Reading a nanobody interface with a DUF4325 protein

The binder covers a patch of helices, flanked by a strand and loops, on a DUF4325 domain-containing protein from Rhodobacterales. It is a nanobody, and both chains are numbered sequentially, without an antibody numbering scheme.

Target sequence: MLTIDLSKLTRHKVTMLTGHPRGLEARTMYALDAIDGADETAVIVAPVELDTITPSFVQGFLAASLRHLGEENLRRKYDVSHLPSFLQEDFETGLQRLLLHLRAKNKVVH

Starting nanobody: QVQLQESGGGLVEAGGSLRLSCLGSGLTSSLEIAGWFRQAPGKEREFVASIRFIGGSTNYADSVKGRFTISRDNAKNTVYLQMSSLKPEDTAVYYCAGIGGRAPAVWGQGTQVTVSS

The predicted pose of the binder on its target:
Amino acid sequence: MLTIDLSKLTRHKVTMLTGHPRGLEARTMYALDAIDGADETAVIVAPVELDTITPSFVQGFLAASLRHLGEENLRRKYDVSHLPSFLQEDFETGLQRLLLHLRAKNKVVH
Amino acid sequence: QVQLQESGGGLVEAGGSLRLSCLGSGLTSSLEIAGWFRQAPGKEREFVASIRFIGGSTNYADSVKGRFTISRDNAKNTVYLQMSSLKPEDTAVYYCAGIGGRAPAVWGQGTQVTVSS
Repeated sequence: MLTIDLSKLTRHKVTMLTGHPRGLEARTMYALDAIDGADETAVIVAPVELDTITPSFVQGFLAASLRHLGEENLRRKYDVSHLPSFLQEDFETGLQRLLLHLRAKNKVVH
Repeated sequence: QVQLQESGGGLVEAGGSLRLSCLGSGLTSSLEIAGWFRQAPGKEREFVASIRFIGGSTNYADSVKGRFTISRDNAKNTVYLQMSSLKPEDTAVYYCAGIGGRAPAVWGQGTQVTVSS
């Protein structure tokens, strides 16, 4: 079991993780594509200064994981249950935005 | 604390073979997964292969399955990428990454692979 420690992104200064490019940068920082392919789970932990994670950040951070794993396996792989409830809600909101976007993309066949 | 150095890149003809090495130094016992990534000019860095140190299970991107093999020599602290049946589209800078417990991944500096047609 791996730990994804978000304090490496905030560096004890930043209180908000926001932006799709920042989410993509975070994917590279933690090499999430290698984690997605491994038979490993990852616990996400946050520093005390982090109070917000936006849907755009979650999109950059997890969209590729959603495409590769699907929703069920993504939820099993990335454990957010140790986060404060307001950050768990932020992750859930971002994931729901991703799922809605994916459904809209599939519907726009014509 | 952990440092990674790629080597083995170069120019090779299409259909040829090349072996990349990723030498680890420092606190390499903290790593649990090693991976190879590549980045072609103007493109995003993409996953190529990974190996889990305990159990040795491997995973590959679809574009390289059957052509590339990741392996590890524990005694030498080295992870390899054996590349066969190389295509021009495999041209990229190849990076190795080490993933440990609580730290971000550690990245090497990259090694250039150029496949001529």

All structures and binding effects here are computed, and only experiments could confirm them. Each variant is built from and compared with the reference, the best design so far, which is initially the starting nanobody. Changes always refer to binder residues.

1. What is the predicted binding outcome of G101P/A103E? A reduction. In CDR3, proline keeps the glycine's backbone hydrogen bond with target T3, while glutamate forms a salt bridge with target K8 where alanine had no steady contact. These contacts look favorable and do not explain the loss.

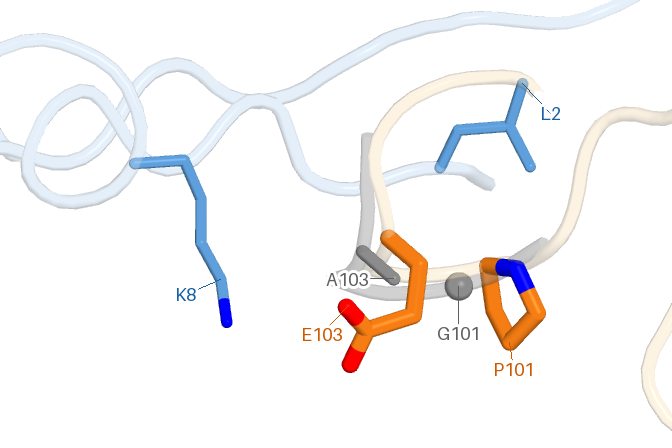
G101P/A103E near target L2 and K8, with old side chains gray, new ones orange and target residues blue. Dashes in these pictures mark polar contacts in a single prediction; some don't hold up in repeat predictions, and the text doesn't count them.

2. Is the R52K variant expected to bind less or more avidly than the reference? About equally. In CDR2, lysine preserves arginine's packing and salt bridge with target E40 and adds a hydrogen bond to the backbone of target D39. Either positive side chain seems to suit this acidic loop. The reference stays.

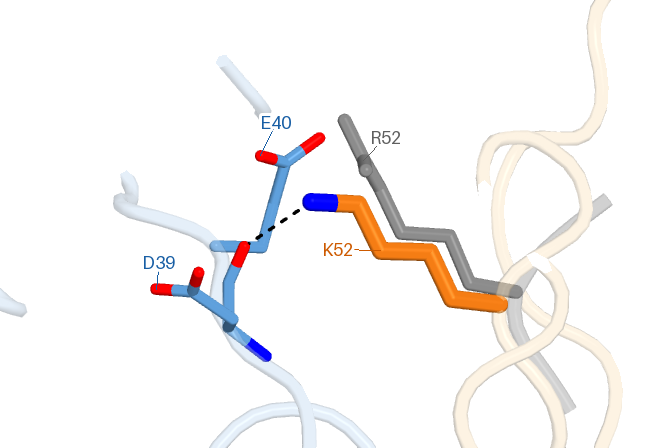
R52K beside target D39 and E40.

3. Does R52K/N59G/P104A compromise predicted binding? Yes, severely. Binder K52 still bonds with target D39 and E40, but glycine at CDR2 position 59 only grazes target G37, against which asparagine rested. In CDR3, proline lay against target K8, M29 and Y30, whereas alanine reaches only M29. Since R52K alone is neutral, lost packing from one or both smaller residues is the likely cause.

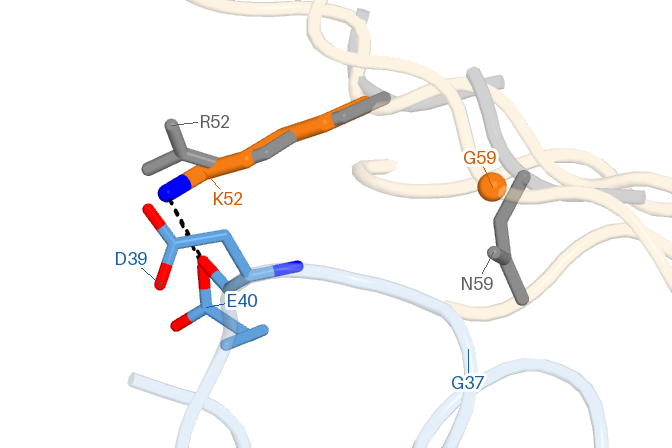
R52K and N59G with target G37, D39 and E40.

4. Does the G100L variant lose predicted affinity? Yes, a great deal. The CDR3 glycine only brushes target L2, and with leucine the binder has no reliable placement. The added bulk may be hard to accommodate among its present neighbors.

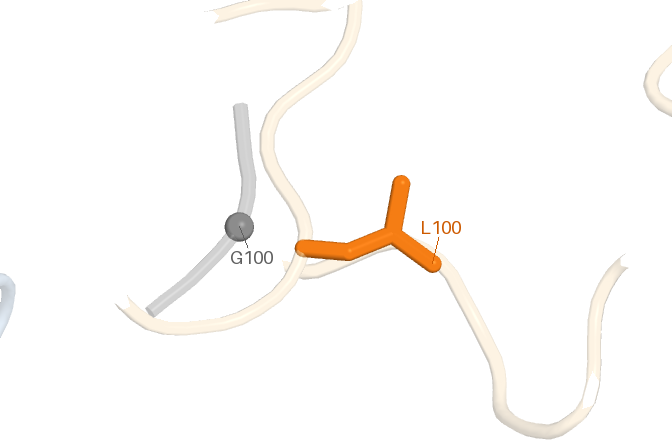
G100L overlaid on the reference pose, with no target residue near enough to draw.

5. What does I33R/S50D/R102E do to modelled binding? It weakens it greatly, leaving the pose uncertain. In the reference, I33 of CDR1 rests on target A38 and E40, S50 of CDR2 on target A34, and R102 of CDR3 on target T3. Charges may sit poorly against the two alanines, but no single change can be blamed.

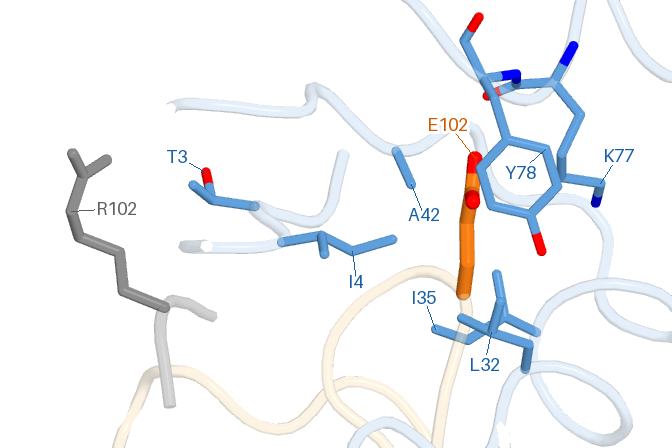
R102E overlaid on the reference pose, near target T3, I4, K77 and Y78.

6. Should I33D/R52Y/R102Y bind less or more avidly, by prediction? Far less avidly, and no dependable pose emerges. Tyrosine cannot reproduce binder R52's salt bridge with target E40, and aspartate puts a negative charge where isoleucine touched that same glutamate. A ring also replaces the arginine lying on target T3. Any of these could contribute.

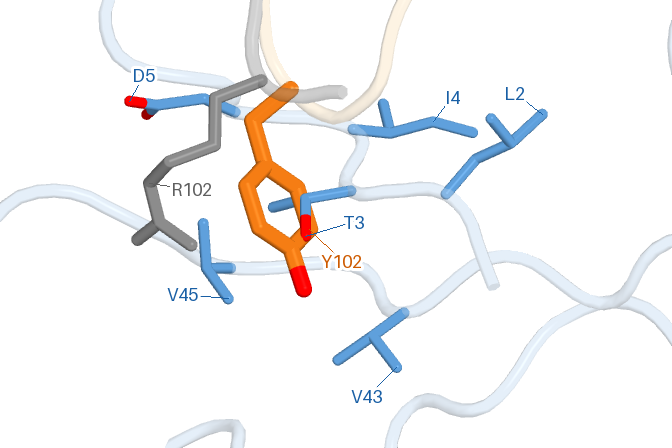
R102Y overlaid on the reference pose, near target L2, T3, I4 and D5.

7. Is R52K/I99V/G100L predicted to compromise binding? No, it improves it, and this variant becomes the reference. Binder K52 again engages target D39 and E40. In CDR3, valine keeps isoleucine's packing on target L2 and I35 but gives up A31, while L100, like the glycine, scarcely meets L2. Alone, R52K was neutral and G100L harmful, so perhaps the smaller valine makes room for leucine, although I99V is not tested separately.

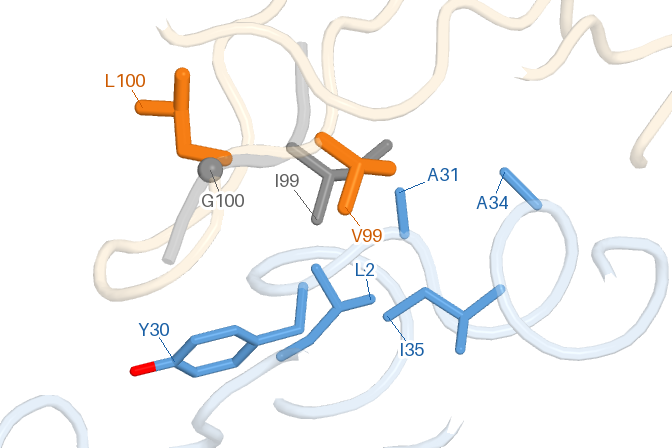
I99V and G100L among target L2, Y30, A31, A34 and I35.

8. Does R102Q/P104I/A105T cost computed affinity? Yes, heavily, and the binder's position becomes unclear. In the reference, these CDR3 residues run from target T3, under R102, to K8, M29 and Y30, under P104, while A105 touches Y30 and shares a backbone hydrogen bond with M29. Two β-branched replacements may distort this closely fitted stretch.

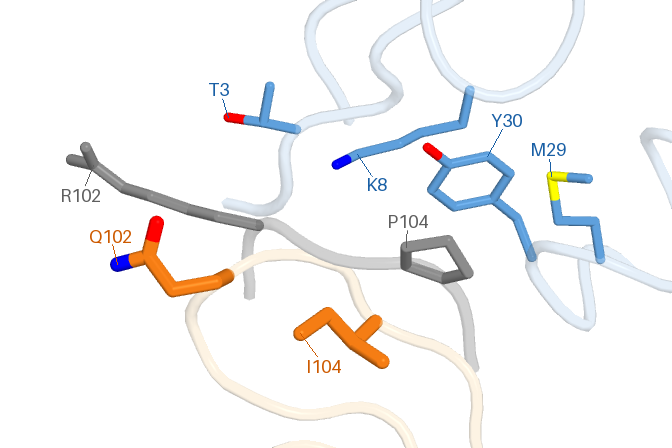
R102Q and P104I overlaid on the reference pose, with target T3, K8, M29 and Y30.

9. What binding outcome is expected for V99Y? A large reduction, with no trustworthy pose. Binder V99 nestles against target L2 and I35, as isoleucine did before it. This hydrophobic spot probably has room for a compact aliphatic side chain but not a long ring with a polar tip.

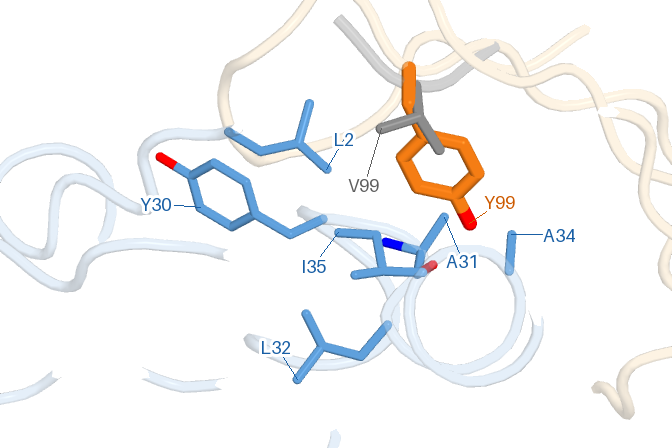
V99Y overlaid on the reference pose, among target L2, Y30, A31, A34 and I35.

10. Does S50W/N59D bind less or more avidly in the model? Much less avidly, without a settled pose. In the reference CDR2, S50 lightly touches target A34 and N59 rests on target G37. Tryptophan may crowd the helix, and aspartate brings negative charge toward an already acidic surface, but their effects cannot be separated.

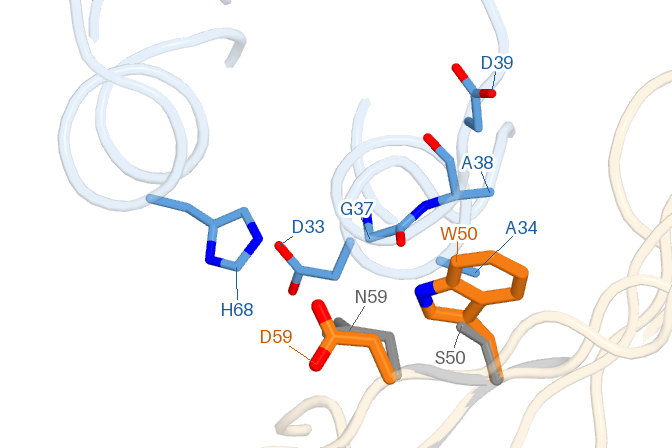
S50W/N59D overlaid on the reference pose, near target D33, A34, G37 and D39.

11. Does G101P compromise expected binding? No, it is an improvement and is carried forward. The backbone hydrogen bond with target T3 is present before and after, so contacts alone do not explain the gain. Proline restricts the backbone and may hold CDR3 in a shape suited to the target's strand.

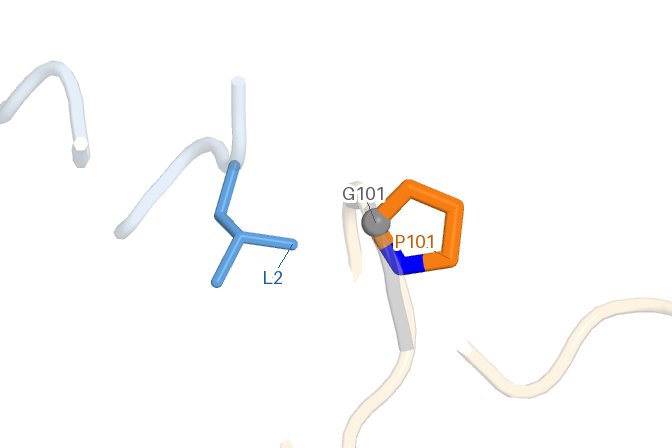
G101P beside target L2.

12. Is the S50R/A97T variant predicted to lose affinity? Yes, substantially, and it cannot be placed with confidence. Binder S50 sits against target A34, while A97, at the base of CDR3, just reaches target A31. Both replacements add bulk facing small alanines, so crowding may outweigh any attraction between arginine and nearby target aspartates.

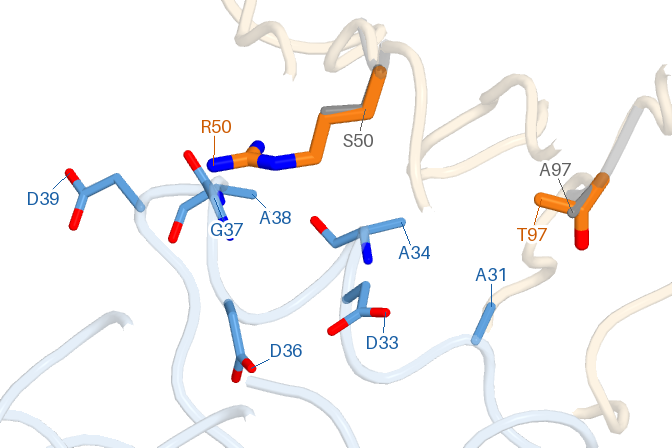
S50R/A97T overlaid on the reference pose, near target A31, D33, A34 and D36.

13. How does L100F/A105P affect computed binding? It reduces it sharply, and the pose is unresolved. Binder L100 makes only glancing contact with target L2, but A105 rests on target Y30 and bonds to the backbone of M29. Proline has no amide hydrogen to donate, which could break that bond, though the larger phenylalanine may also interfere.

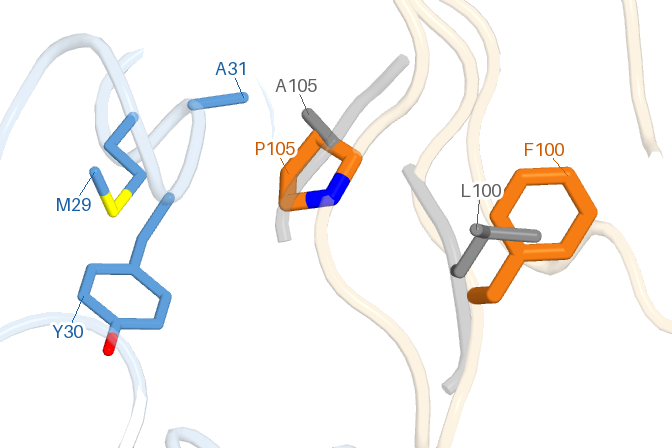
A105P and L100F with target M29, Y30 and A31.

14. Is A34V/A103E expected to bind less or more avidly? More avidly, making it the new reference. Binder position 34, in CDR1, has no steady target contact as either residue. At 103, an alanine that skimmed target T3 and Y30 gives way to a salt bridge with target K8. That bridge is a plausible contributor, but it also appeared in the weaker first variant, so valine or the intervening changes may matter.

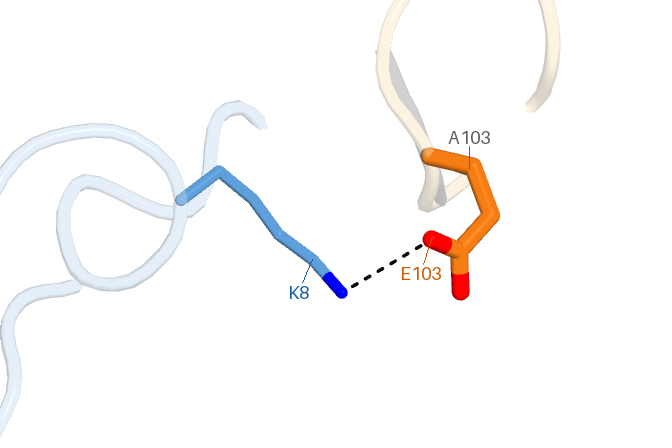
A103E beside target K8.

15. Does S50K compromise modelled binding? Yes, greatly. Serine lay at the edge of contact with target A34, whereas lysine appears in a different pose, packing on target M16, forming a salt bridge with D51 and hydrogen bonding to T52. The shift suggests that the original interface cannot accommodate a long charged side chain here.

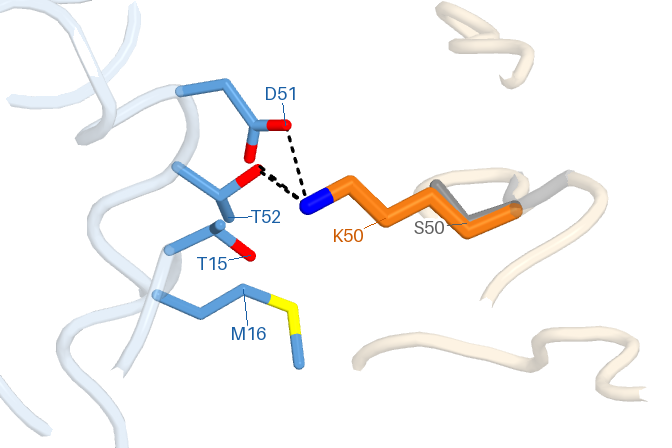
S50K with target T15, M16, D51 and T52, the old binder overlaid on the new pose.

16. Does the P101D variant lose predicted affinity? Yes, it does. Aspartate hydrogen bonds to the backbone of target T3, and the backbone-to-backbone bond passes from binder position 101 to R102. Meanwhile, binder V99 loses its packing on target L2, and P104 its packing on Y30. The loop appears to shift without proline, at the expense of hydrophobic contact.

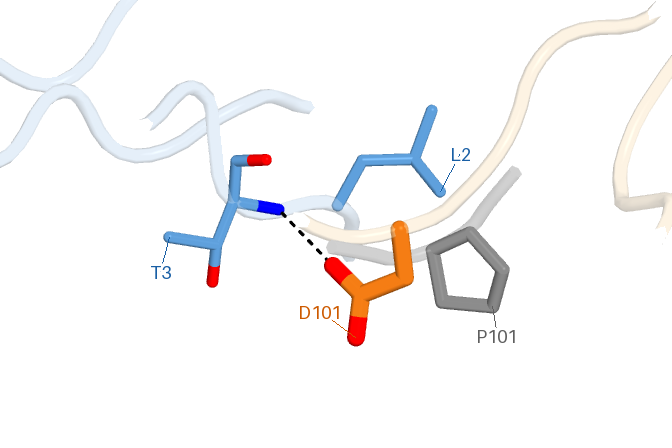
P101D beside target L2 and T3.

17. What is the predicted outcome of K52N/L100G/P104K? A large reduction, with no credible pose. Asparagine lacks the charge that pairs binder K52 with target E40, and glycine removes a leucine only marginally in touch with target L2. Lysine replaces the proline lying on target K8, M29 and Y30, and could repel K8. The individual costs are unknown.

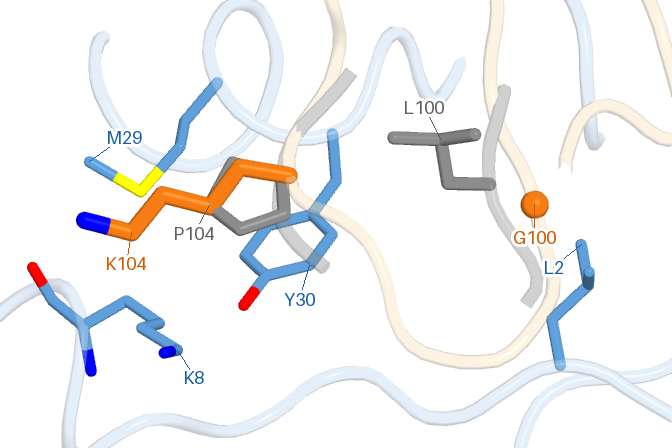
P104K and L100G overlaid on the reference pose, with target L2, K8, M29 and Y30.

The best design overall is variant 14, which carries A34V/R52K/I99V/G100L/G101P/A103E. It is predicted to bind far better than the starting nanobody, with a confidently modelled interface.

Final nanobody: QVQLQESGGGLVEAGGSLRLSCLGSGLTSSLEIVGWFRQAPGKEREFVASIKFIGGSTNYADSVKGRFTISRDNAKNTVYLQMSSLKPEDTAVYYCAGVLPREPAVWGQGTQVTVSS

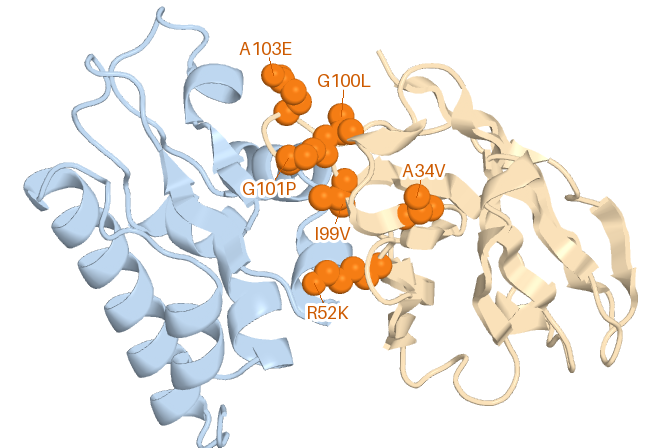
The final complex, with the target pale blue, the binder pale orange and side chains that differ from the start as orange spheres.

The predictions favor a closely fitted CDR3. It has a compact aliphatic residue at 99 against target L2 and I35, proline at 101 bonding to the T3 backbone, P104 on target K8, M29 and Y30, and A105 bonding to the M29 backbone. Binder L100 is favored only alongside V99 and K52.

Around this core, the preferred design pairs a positive residue at 52 with target E40 and, with less certain benefit, glutamate at 103 with target K8. Binder I33 and N59 cover target I35, G37 and A38. The framework aromatics F37, F47 and W107 lie across target T28, A31, D33 and A34, though none is varied.

The predictions argue against tyrosine at 99, aspartate at 101, and bulk or charge at 50, where serine faces target A34. Replacing P104 or A105 also looks risky, although that evidence comes only from combined changes.